# Recognition of a bacterial sulfur carrier by a nanobody

A phenylalanine on a surface loop marked the site studied here on the target, the sulfur carrier subunit of bacterial molybdopterin synthase. The site also took in polar loop residues, nonpolar side chains on the strands, and a C-terminal tail rich in proline and glycine. Every structure and outcome below reflects a computer prediction of the interface, and none was measured at the bench.

Target sequence: MTRVTLQYYAQLREQAGASSEQVSTSASTLRDLYAELQARHGFSLPVDALKVAVNTQFSDWNRLLAEGDTVVFIPPVAGG

Starting nanobody: EVQLVESGGGVVQPGGSLRLSCAASGFTLGEYAMYWYRQAAGIERELIASIIFDSLQLYVKSVKGRFTISRDNSENTMYLQMNSLRAEDTGLYYCAKLEDPDSLDGTLSASEIDYWGQGTLVTVSS

A model of the two together, with the target as the first chain:
């Protein structure tokens, strides 16, 4: 199990009902983590509509989780 | 009319610091995702940092831990604090804005950007 912190924004924040969440997960990659959280929270966006960042750095979906990671899924950015 | 004006570039020794500014007009900067790119001689502009969703700061690997993006919405201005500068940081630095931020694909390539400033030159030399 790996303990990570999620920070949620925009549509994902609304669907999760929280701006932040600490989870312990058996997922190994960011893609697997999103699938787990998508099922838990009912996220409507597919992984293809998102970008992902870990510890304030843009990442690919194949990156392995590490203990203490802060993960952000980046949904479409609305303009003003 | 949307305008972006970068300033704060200059000549600095390795290990030094600079703070760049991007003054925006024609739109409210705090309502948009904003980006810093840089261009070394002979290569394409590369994304280095972004500020999105009001305050989420993201960086590429080559600058993470050395550069800090921020903004002051009361001044309609974005900043890039550059510390521990290296020779490879030499280049023109641009701030950038999308017209339609709902357009997402892979990495944000320079071809996706709708508005650029003129650039400010940073030279890191001994």

In the starting model, the binder's CDR2 laid F53, L56 and L58 across a target surface that included Y9, F58, V72 and I74, while P101, D102 and L104 of CDR3 met the target's tail. Each round made one mutation in the binder and compared the result with the best design up to that point, called the reference.

1. Y59P, in CDR2, was predicted to be harmless, and the starting design remained the reference. The tyrosine had formed backbone-to-backbone hydrogen bonds with target T56 and F58. Proline has no amide hydrogen to donate, but its carbonyl can still accept one. Its backbone bonded to target T56 and Q57, and it also rested against T56, an arrangement that may have made up for the missing bond to F58.

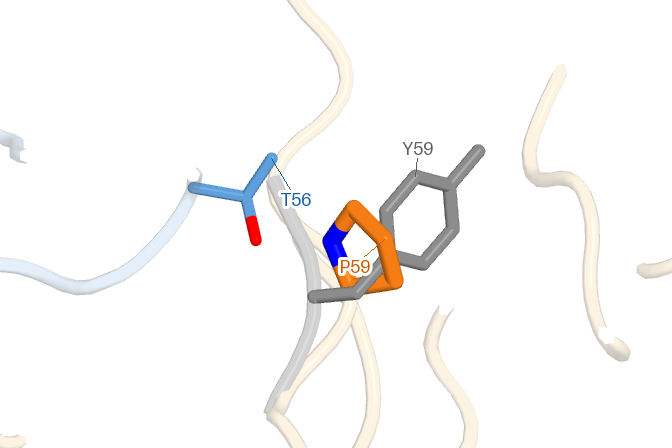
Y59P is shown near target T56, with the old binder laid onto the new pose, the old side chain gray, the new one orange and the target blue. Throughout, dashed lines are the polar contacts of just the one model drawn; only those that persist from model to model count as bonds in the text.

2. L56F, also in CDR2, was expected to reduce affinity sharply and was set aside. The leucine had sat against target Y9 and V72, whereas the phenylalanine variant could not be placed on the target with confidence. Both side chains are hydrophobic, so the likely difficulty was the size and flat shape of the ring.

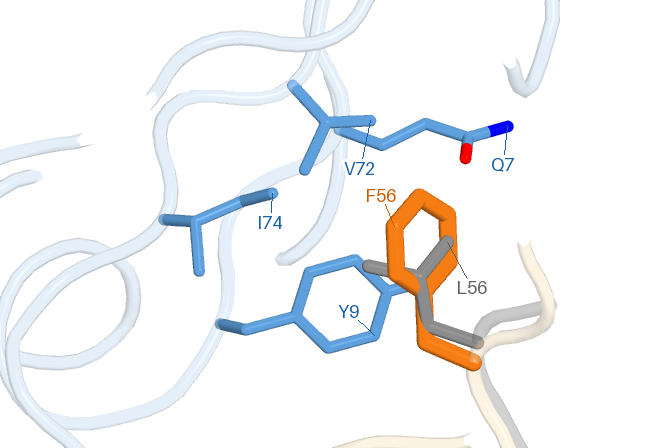
L56F is shown with target Q7, Y9, V72 and I74.

3. Y59H left predicted binding about the same, so the reference stood. Histidine kept the backbone hydrogen bond to target T56 but not the one to F58, and the binder's framework residue K64 lost its bond to the backbone of target N55. Meanwhile, binder I52 came against target I74. Apparently the lost bonds were either dispensable or offset by the new packing.

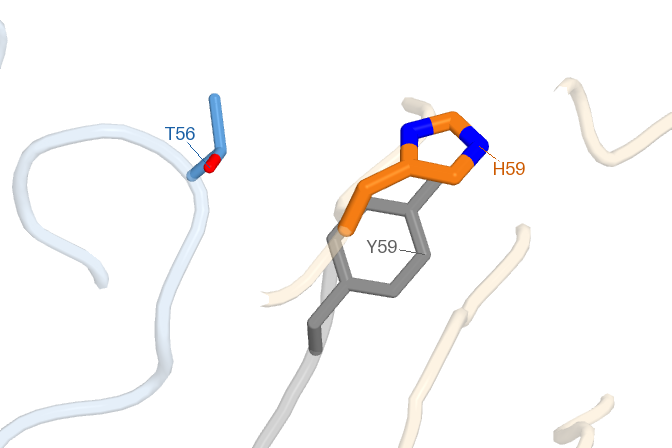
Y59H appears beside target T56.

4. L98N, in CDR3, was predicted to strengthen binding, and the variant became the reference. Neither leucine nor asparagine touched the target steadily. Elsewhere, binder K64 gained a hydrogen bond to target T56, and binder L108 settled against target K51. The benefit was therefore probably indirect, perhaps because a smaller, polar residue near the base of CDR3 let the loop sit differently.

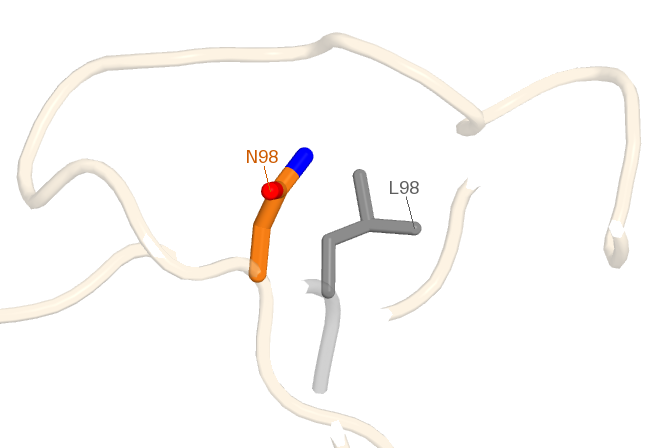
L98N is shown with no target residue near enough to be drawn.

5. D100S, further along CDR3, was expected neither to help nor to hurt and was not kept. The aspartate had no lasting contact with the target, and serine only grazed V77 in the target's tail. The negative charge at this position seemed to matter little.

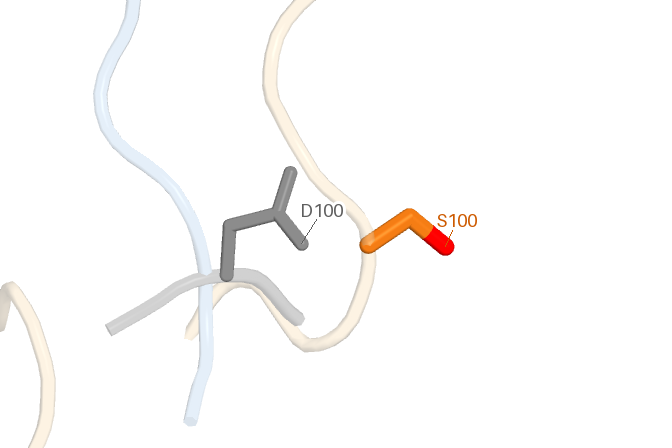
D100S is shown with the old binder laid onto the new pose and no target residue within drawing range.

6. The CDR3 mutation L104F was predicted to be harmless but offered no gain, so leucine stayed. In the current reference, L104 had no steady target contact. With phenylalanine the pose shifted, its backbone bonded to target K51, and binder I52 and L56 reached target I74. In return, binder Y59 lost its bond to target F58, and binder K64 let go of target T56. These gains and losses may have roughly cancelled.

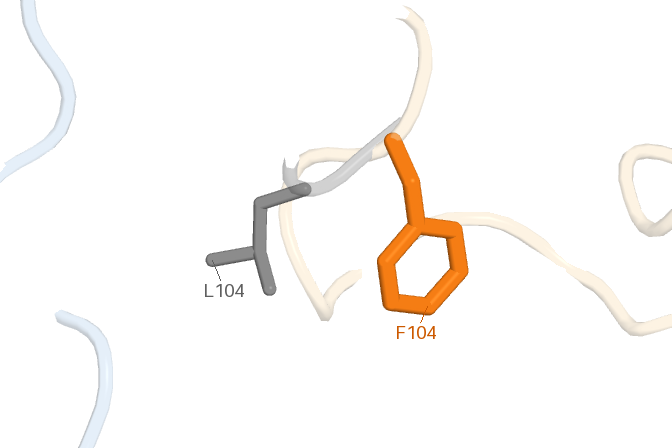
L104F is shown with the old binder superimposed on the new pose and no target residue close enough to appear.

7. L58F, in CDR2, was predicted to weaken binding greatly and was dropped. Leucine had fitted against target A53, T56 and F58. The larger ring touched T56, F58 and I74 but not A53, and the binder shifted. Binder Y59 lost its backbone bonds to target T56 and F58, and framework L47 parted from target F58. New contacts elsewhere, including binder F53 with target A10, did not compensate. The added bulk plausibly pried CDR2 away from the target's loop.

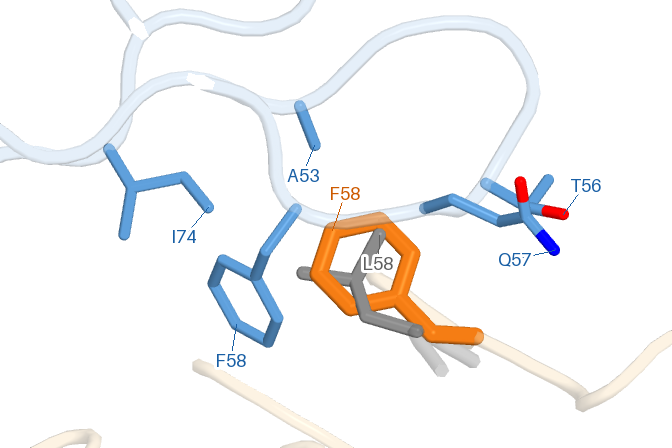
L58F is shown among target A53, T56, Q57, F58 and I74.

8. L108V, in CDR3, was expected to hurt, and the reference was unchanged. Leucine had leaned on target K51, whose long hydrocarbon stem offers a nonpolar surface despite its charged tip. Valine, shorter by a carbon, made no steady contact and presumably could not reach. Binder K64 also lost both its hydrogen bond and its packing with target T56.

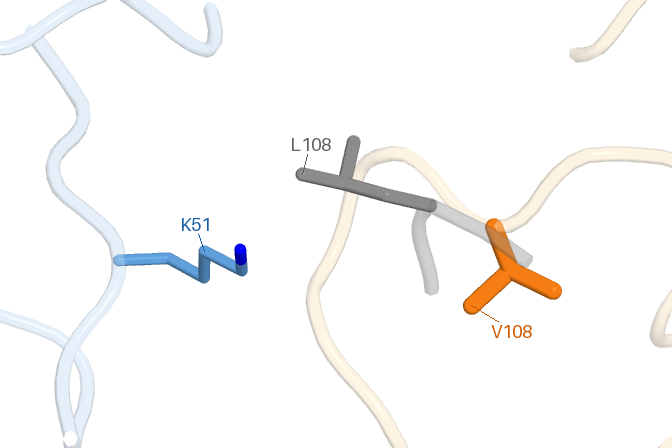
L108V appears beside target K51.

9. A large loss of affinity was predicted for L58N, which was also discarded. Where leucine had covered target A53, T56 and F58, the asparagine variant yielded no reliable binding geometry. Asparagine is close to leucine in size, but its amide is costly to bury without hydrogen-bond partners. Together with round 7, this suggested that the position needed both nonpolar character and a particular shape.

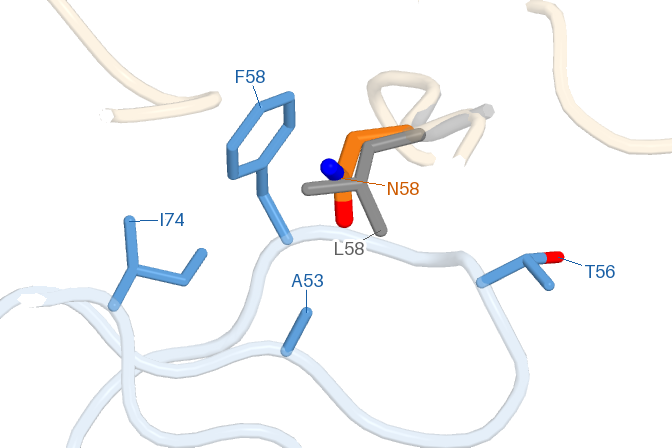
The L58N variant is laid onto the earlier design's pose, beside target A53, T56, F58 and I74.

10. D100F made no appreciable difference to predicted affinity and was not adopted. Unlike aspartate, phenylalanine reached the target, lying against G79 near the tip of the tail. A glycine so close to a chain end offers little surface and is often mobile, which may explain why the contact brought no benefit.

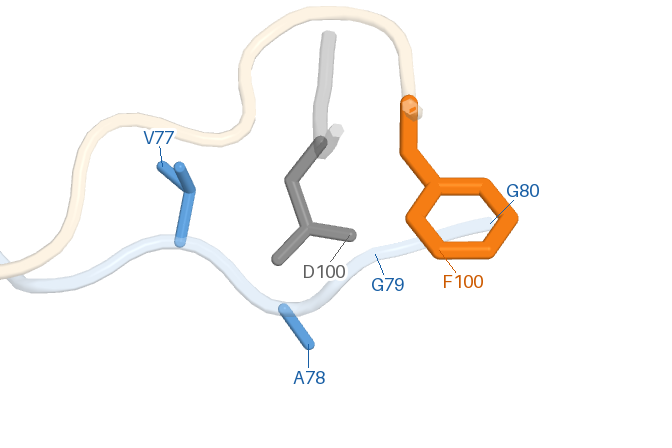
D100F is shown alongside target V77, A78, G79 and G80.

11. D100Y was likewise predicted to be neutral, and aspartate remained. Tyrosine merely brushed target G79, where the original residue had made no steady contact. With acidic, small polar and aromatic side chains all faring alike, binder position 100 appeared to contribute little to recognition.

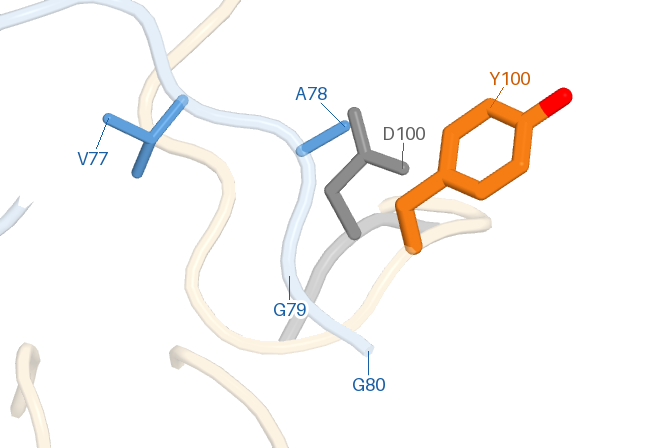
D100Y is shown with the target's tail from V77 to G80.

12. L56D was predicted to be severely harmful, so leucine was retained. Its packing against target Y9 and V72 gave way to a complex too uncertain to interpret. A carboxylate would have to shed water to lie on this largely nonpolar patch, a probable source of the penalty. Like binder position 58, this one had now tolerated neither a larger ring nor a polar group.

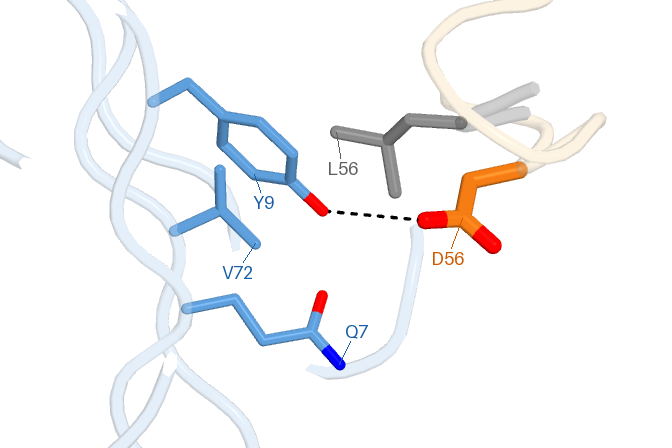
L56D is shown near target Q7, Y9 and V72.

13. Y59K was expected to weaken binding substantially and was not carried forward. Lysine kept the backbone bond to target T56 and lost the one to F58, but histidine had done the same without penalty, so that loss alone did not explain the result. Packing also disappeared between binder K64 and target T56, and between binder L108 and target K51. Another positive charge near the binder's K61 and K64, or the absence of a ring, may have been unfavorable, although proline and histidine had been tested before L98N was present.

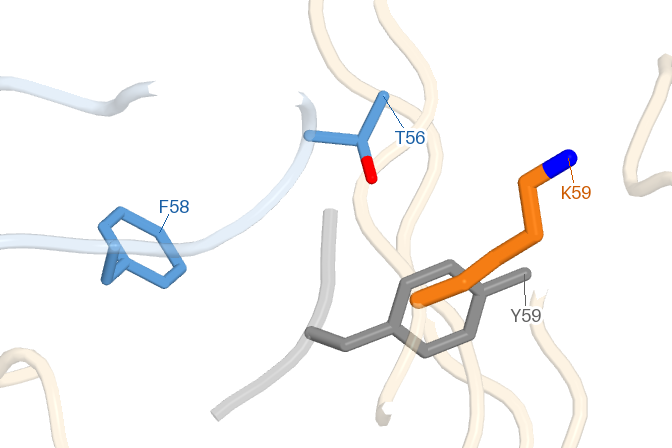
Y59K appears with target T56 and F58.

14. T107L, in CDR3, was expected to enhance affinity greatly, and it joined L98N in the new reference. Threonine had made no steady contact, whereas leucine lay against target K51 and F58. The pose shifted, bringing binder F53 onto target A78 and binder L104 onto target V77, while binder D102 formed a backbone hydrogen bond with A78. Binder L108 left target K51, and binder K64 lost its bond to target N55. The longer, nonpolar side chain probably suited the lysine stem and aromatic ring, and the added contacts along the tail may have contributed.

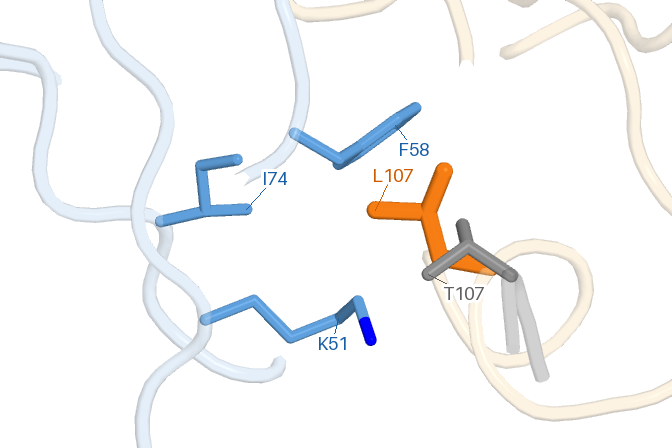
T107L is shown with target K51, F58 and I74.

15. E31D, in CDR1, was predicted to be harmful, and glutamate stayed. Neither acid engaged the target steadily, and the only change in contacts was the return of the bond from binder K64 to the backbone of target N55. The contacts did not account for this outcome.

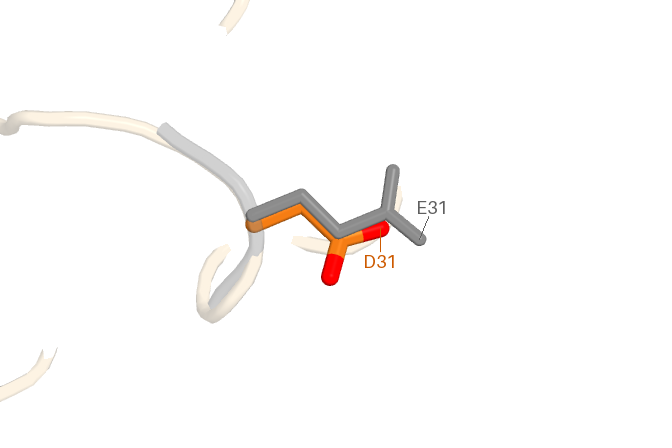
E31D is shown without target residues, none being close enough to draw.

16. L104V was expected to reduce affinity and was rejected. In this reference the leucine lay along target P76, V77 and A78, while valine only skimmed P75, P76 and V77. The shorter side chain seemed unable to cover this nonpolar stretch of the tail. The same leucine had lacked a steady contact in round 6, a reminder that a residue's role can depend on the rest of the design.

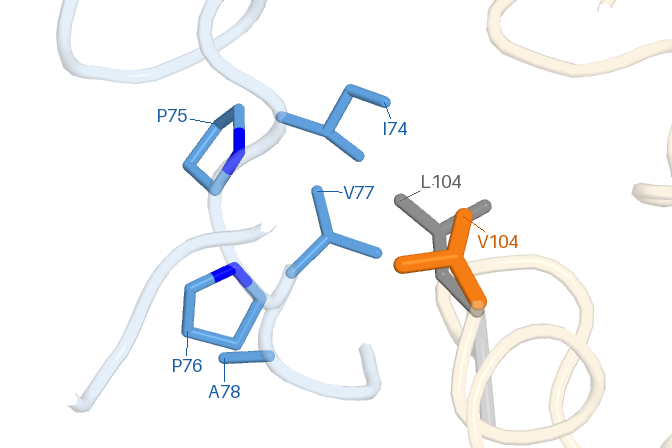
L104V is shown beside target I74, P75, P76, V77 and A78.

17. S55G, in CDR2, was predicted to be helpful and was taken into the reference. Neither serine nor glycine held a target contact. Binder K64 regained its bond to the backbone of target N55, and binder L58 lost touch with target A53. That bond had also returned in rounds 15 and 16, where predicted binding worsened, so it was an unlikely explanation by itself. Glycine may instead have eased the CDR2 turn by allowing backbone angles that are awkward for serine.

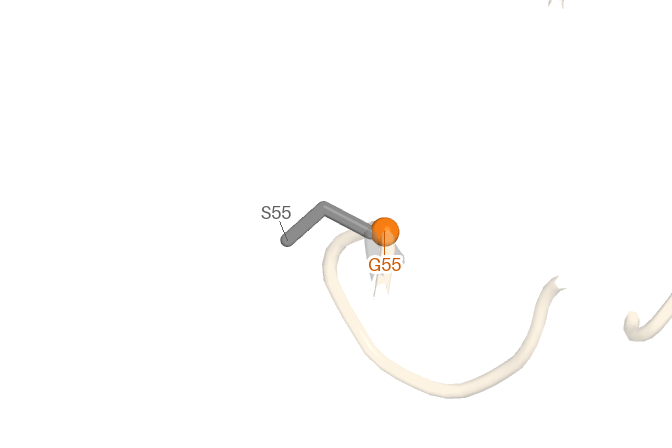
S55G is shown with no target residue near enough to be included.

The best design overall carried L98N, T107L and S55G. It was predicted to bind far more strongly than the starting nanobody, and its interface was modelled with confidence.

Final nanobody: EVQLVESGGGVVQPGGSLRLSCAASGFTLGEYAMYWYRQAAGIERELIASIIFDGLQLYVKSVKGRFTISRDNSENTMYLQMNSLRAEDTGLYYCAKNEDPDSLDGLLSASEIDYWGQGTLVTVSS

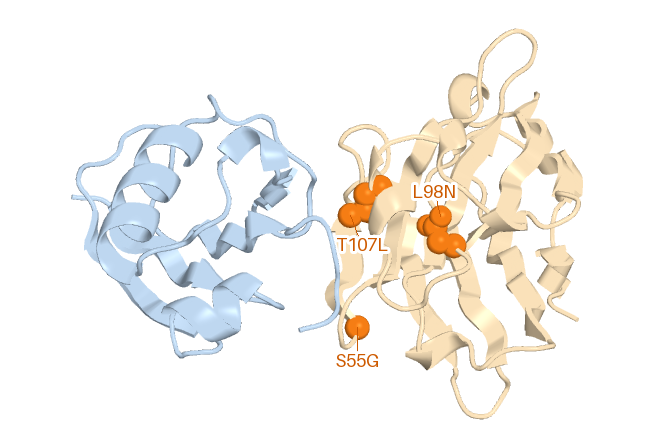
The whole final complex is shown with the target pale blue, the binder pale orange and the side chains that differ from the start as orange spheres.

Taken together, the predictions favored a binder that covered the target's nonpolar surface with closely sized hydrophobic side chains. In CDR2 they favored leucine at position 56, against target Y9 and V72, and at position 58, against target T56, F58 and I74. Binder F53, which was never varied, spanned target Y9, I74, P75 and A78. In CDR3 they favored the reach of leucine at position 107, against target K51 and F58, and at position 104, along the tail. Hydrogen bonds to the target's backbone bordered this packing, from binder Y59 to T56 and F58, from binder D102 to A78, and from binder K64 to N55.

Away from direct contact, the predictions preferred glycine at binder position 55, asparagine at 98 and glutamate over aspartate at 31, and they were indifferent to the substitutions tried at 100. The changes they argued against at the interface were aromatic bulk or polar groups at binder positions 56 and 58, lysine at 59, and shortening to valine at 104 or 108 where the leucine was resting on the target.